Biochemist: The target is the ribosome maturation factor RimM from an Acidobacteriota bacterium.

Target sequence: MITARQTVADPDDLISIARIARPQGRSGEVIADVLTDFPDRFAKLKTAYIKRPSGVIGIAQIERARPHKKRVVLKISGCDSIDQADEFRDSLVMITREELTKLPEDTYYDFDLVGCDVEFADGAPLGKVLAVQGFGAAPLLSVRDLEGRDHLIPLALSICIEIDVEKKRIRIDPPEGLLEL

Starting binder: MSEELVELMIEMLEEFAEFQEELAKNGGYTAFTEPENLPEGVTEEEYKQAFAAAVKRILEENQ

Structural biologist: However plausible they sound, the structures and binding effects here are computed, not measured.

Biochemist: What does the binder edit I58→W do to the interaction?

Structural biologist: It is predicted to loosen it. I58, in the binder's second helix, rests against the target's A137. The variant has no reliable docked arrangement, so I can only infer that tryptophan is too bulky beside that loop.

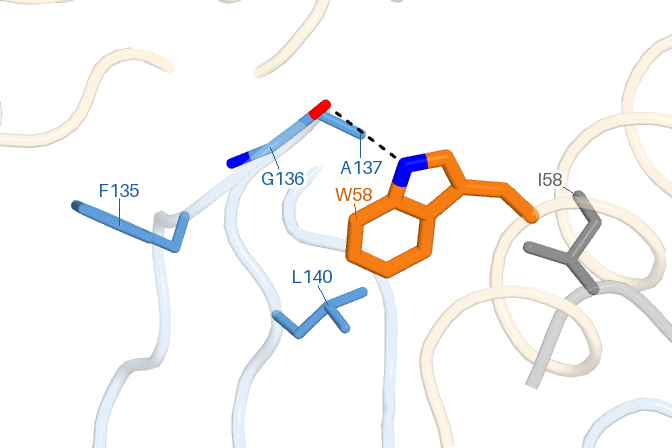
I58→W near target F135, G136, A137 and L140, with the old side chain gray, the new one orange and target residues blue. Only one of the repeated predictions is pictured each time, with dashes for its possible hydrogen bonds; the text follows the consensus of the predictions, so the two can differ.

Biochemist: Does a variant with L13→A and K48→A bind more tightly than the running best?

Structural biologist: No, predicted binding is far weaker. L13, in the first helix, covers target A137 and A138. K48, in the second, lies against target S158 and P175, and forms a salt bridge and a hydrogen bond with target D173. Alanine offers neither reach nor charge, but the variant cannot be placed confidently, and either edit could be responsible.

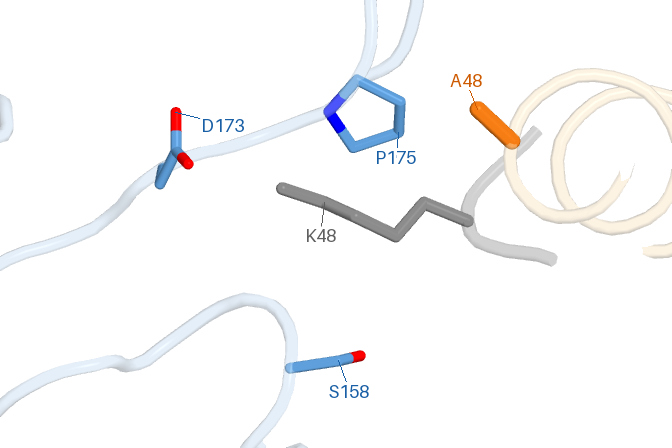
K48→A, overlaid on the earlier pose, with target S158, D173 and P175.

Biochemist: Are L13→M and A52→L together expected to enhance or reduce affinity?

Structural biologist: Expected to do neither. In the second helix, L52 reaches target G177, L178 and L181, where alanine made only glancing contact. However, M13 keeps target A137 but loses A138, and binder K48 loses its hydrogen bond and its contact with target S158. Gains and losses may cancel.

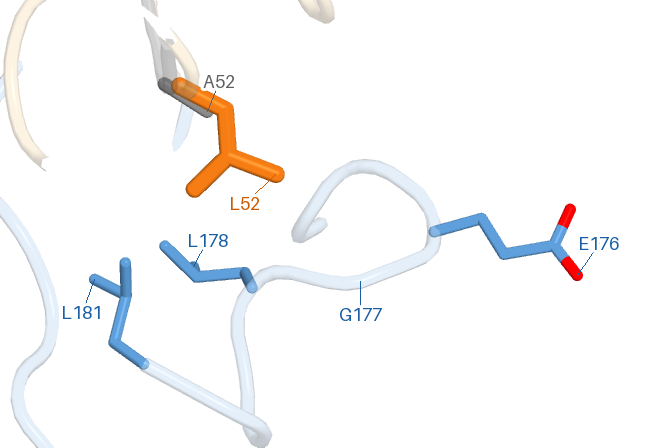
A52→L, with the old binder overlaid on the new pose, beside target E176, G177, L178 and L181.

Biochemist: Is complex formation favoured or disfavoured by G28→H with T30→D?

Structural biologist: Disfavoured in the prediction. Both sit in the binder's strand, where G28 grazes target Y108 and Y109, and T30 hydrogen-bonds to target T107. Aspartate might be repelled by the target's acidic E105 and D106, but no dependable pose emerges and the edits cannot be separated.

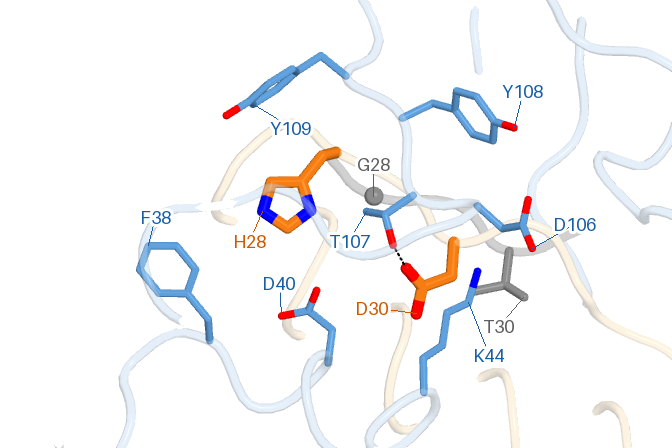
G28→H and T30→D near target D106, T107, Y108 and Y109.

Biochemist: Say what A31→P does to the interaction.

Structural biologist: It loosens the modelled interaction. A31, just past the strand, makes a backbone hydrogen bond with target D106 and touches L155 and L157. Proline adds contact with target Y108 and A156 but loses that bond. It has no amide hydrogen to donate, which probably outweighs the extra packing.

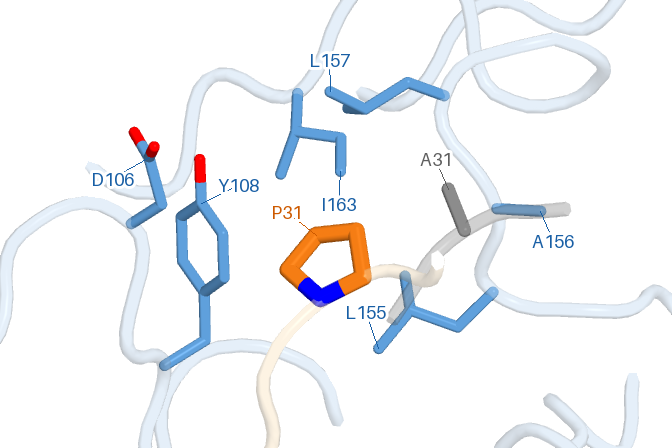
A31→P among target D106, Y108, L155, A156 and L157.

Biochemist: Does the T30→K variant bind more tightly than the running best?

Structural biologist: Yes, it is predicted to, and it becomes the running best. The hydrogen bond to target T107 gives way to one with the backbone of target E105. A positive charge plausibly suits this acidic stretch. Binder Q20 and I58 also gain contact with target P139 and G136, respectively, though they did so with A31→P too.

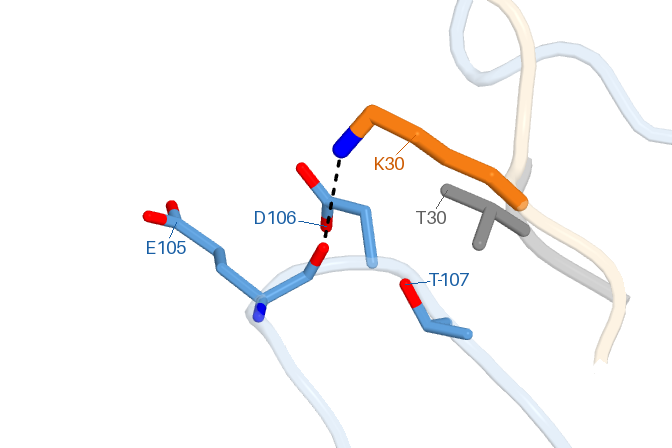
T30→K beside target E105, D106 and T107.

Biochemist: Should Q49→E with L59→F enhance or reduce affinity?

Structural biologist: They are expected to reduce it. Both lie in the second helix. Position 49 only brushes target P175 either way, while F59 keeps target L140 and adds L152. Binder E34 replaces Y47 against target S158. These contacts don't explain the decline, though another negative charge near target E176 might.

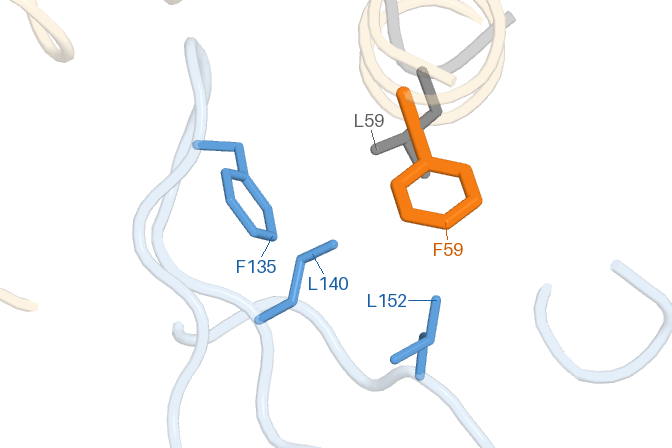
L59→F with target F135, L140 and L152.

Biochemist: Do Q20→N and A52→L favour complex formation?

Structural biologist: Formation is predicted to be about the same. L52 settles against target L178, and binder F19 gains target P39 and P67. But the shorter N20, in the first helix, leaves target P139, and binder K48 loses its salt bridge and hydrogen bond to target D173. This looks like another even trade.

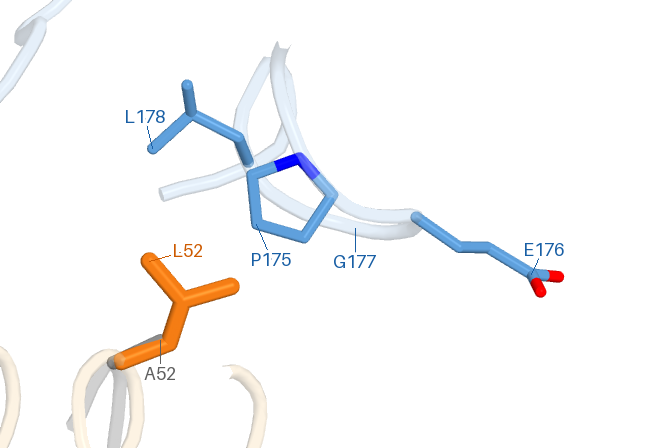
A52→L, with the old binder overlaid on the new pose, near target P175, E176, G177 and L178.

Biochemist: What do Y29→V and Q49→I do to the interaction?

Structural biologist: They loosen it, by prediction. In the strand, V29 retains the backbone hydrogen bond to target Y108 and contact with V132 and P139. It adds packing against target Y108 and L155 but no longer reaches D110. I49 still only skims target P175, and binder F16, Y47 and I58 lose contacts. Removing the aromatic ring is my suspect, though that edit isn't isolated.

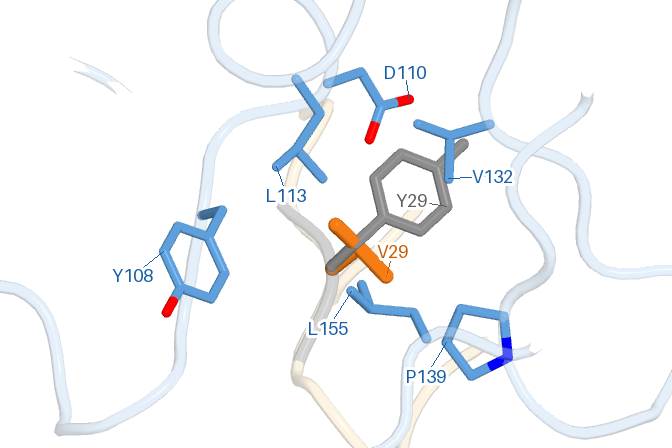
Y29→V, with the old binder overlaid on the new pose, among target Y108, D110, V132, P139 and L155.

Biochemist: Does the N62→H variant bind more tightly than the running best?

Structural biologist: No, computed binding is essentially unchanged. N62, at the end of the second helix, only grazes target F135 and G136 in the running best, and histidine makes no lasting contact. There seems little to lose.

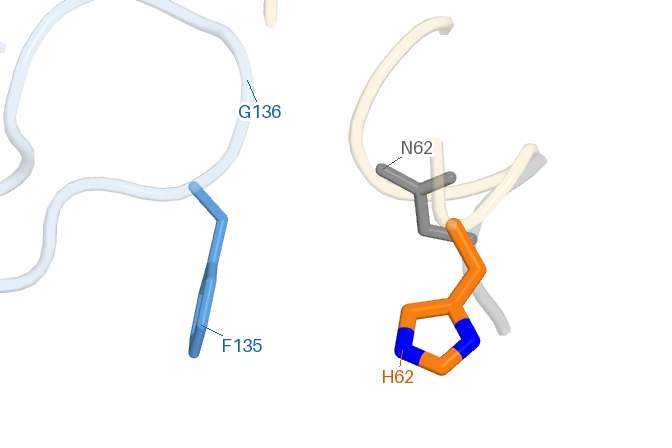
N62→H near target F135 and G136.

Biochemist: Are G28→I and A52→M expected to enhance or reduce affinity?

Structural biologist: Expected to enhance it, and both are carried forward. Where glycine and alanine hardly met the target, I28 now contacts target F38, L103 and Y109, and M52 lies against target P154, P175 and L178. Either edit could help by burying hydrophobic surface. Binder N62 regains a hydrogen bond to the backbone of target F135, while K30 loses its bond to target E105.

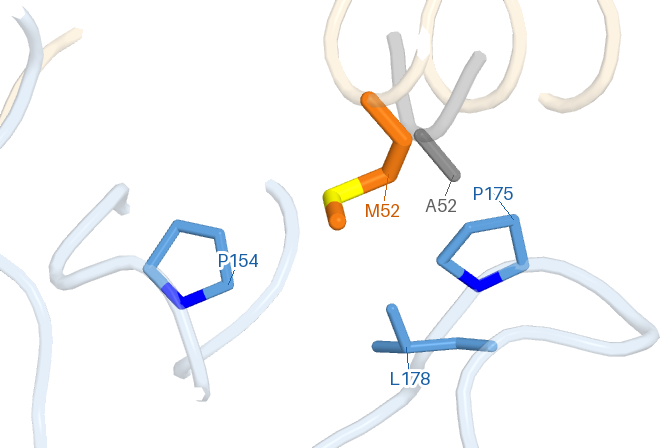
A52→M with target P154, P175 and L178.

Biochemist: Is complex formation favoured by F32→L with F51→N?

Structural biologist: It is predicted to be disfavoured. L32, in the loop after the strand, preserves the backbone hydrogen bonds with target L155 and L157 and the contact with A156. In the second helix, F51 covered target A138, P154, A156 and I159, whereas asparagine scarcely reaches that patch. A polar group there is the likelier cause, although both edits remove a ring.

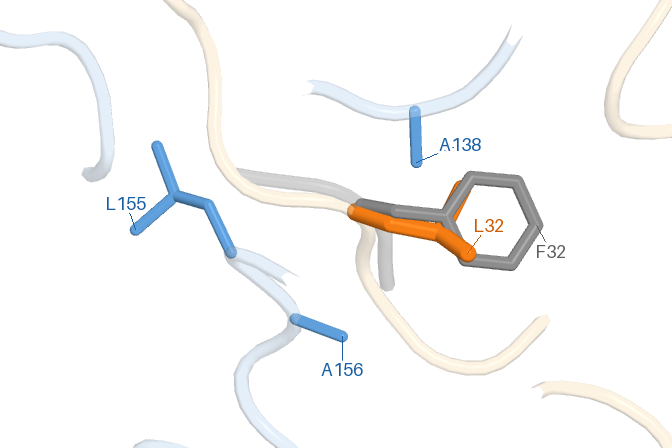
F32→L beside target A138, L155 and A156.

Biochemist: Say what E34→P, Q49→I and V55→T do to the interaction.

Structural biologist: They tighten the predicted interaction, and all join the running best. I49 keeps target P175 and adds L178, while T55, further along that helix, trades a faint touch on target L140 for packing against L181. P34 only brushes target L157 and S158 but may stiffen the binder's loop. No edit earns sole credit, and Q49→I also appeared in a variant that fared worse.

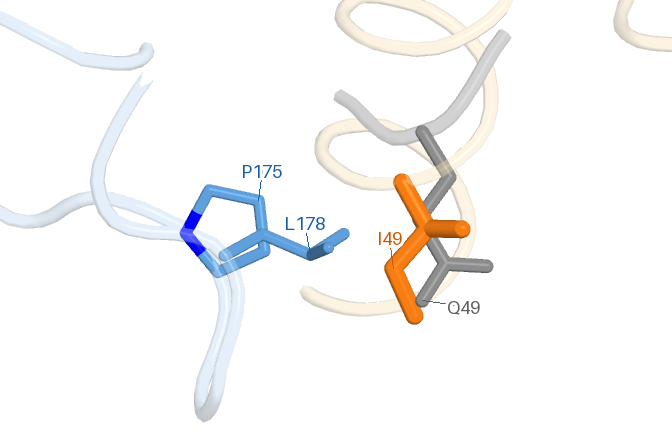
Q49→I with target P175 and L178.

Biochemist: Does the F51→I variant bind more tightly than the running best?

Structural biologist: No, modelled binding is about the same. Isoleucine keeps target P154 but gives up A138, A156 and I159. Set beside the asparagine variant, this suggests that hydrophobicity matters more here than a ring does.

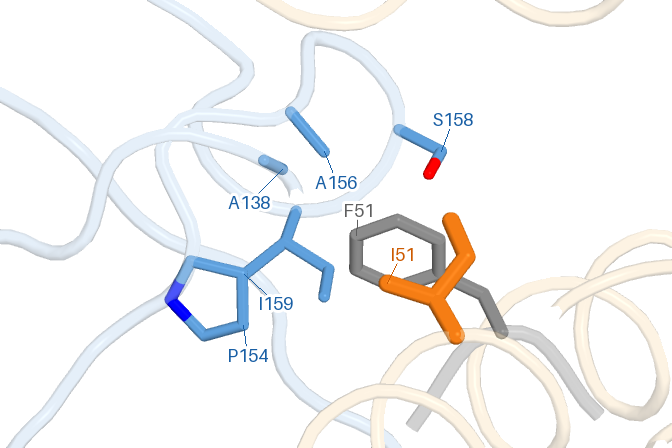
F51→I among target A138, P154, A156 and I159.

Biochemist: Should A17→G with T33→P enhance or reduce affinity?

Structural biologist: They are expected to enhance it, and both are kept. G17, in the first helix, largely withdraws from target G136 and A137, and P33 loses threonine's contact with target L157. Binder P34 now meets that leucine, and binder F32 gains target A138, though other contacts fade. The contacts alone don't explain the gain; adjacent prolines may hold the loop in a suitable shape.

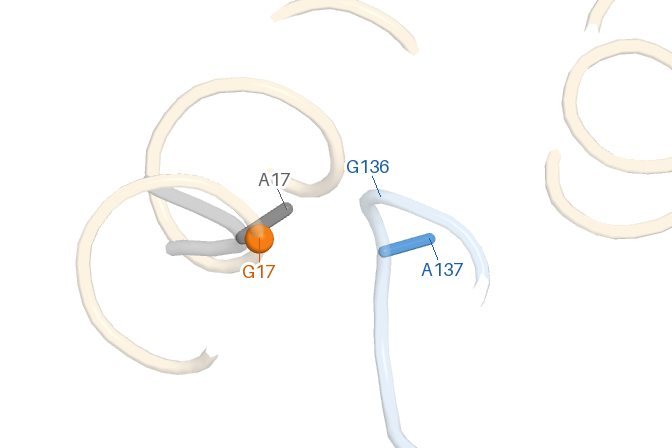
A17→G beside target G136 and A137.

Biochemist: Which design is best overall?

Structural biologist: That last variant, which has a confidently modelled interface and is predicted to bind far better than the start. It carries A17→G, G28→I, T30→K, T33→P, E34→P, Q49→I, A52→M and V55→T.

Final binder: MSEELVELMIEMLEEFGEFQEELAKNGIYKAFPPPENLPEGVTEEEYKIAFMAATKRILEENQ

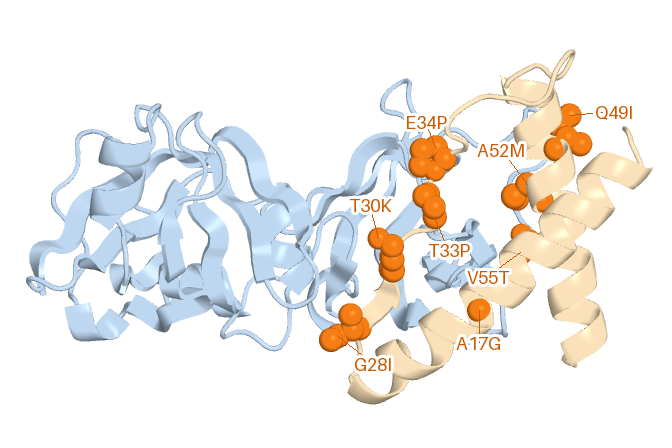
The final complex, with the target pale blue, the binder pale orange and side chains that differ from the start as orange spheres.

Biochemist: What does this target want from a binder?

Structural biologist: The predictions favour backbone hydrogen bonds from binder G27, Y29, A31 and F32 to target D110, Y108, D106, L155 and L157. Around these, they favour a hydrophobic side chain at binder 28, tyrosine at 29, lysine at 30 and prolines at 33 and 34.

In the helices, they favour keeping binder K48 against target D173, and L13 and I58 against target A137. Hydrophobic side chains at binder 49, 51 and 52 suit the surface around target P154, P175 and L178.

They argue against proline at binder 31 and tryptophan at 58. Less certainly, since these edits came in pairs, avoid alanine at 13 or 48, valine at 29, acidic residues at 30 or 49, and a polar side chain at 51.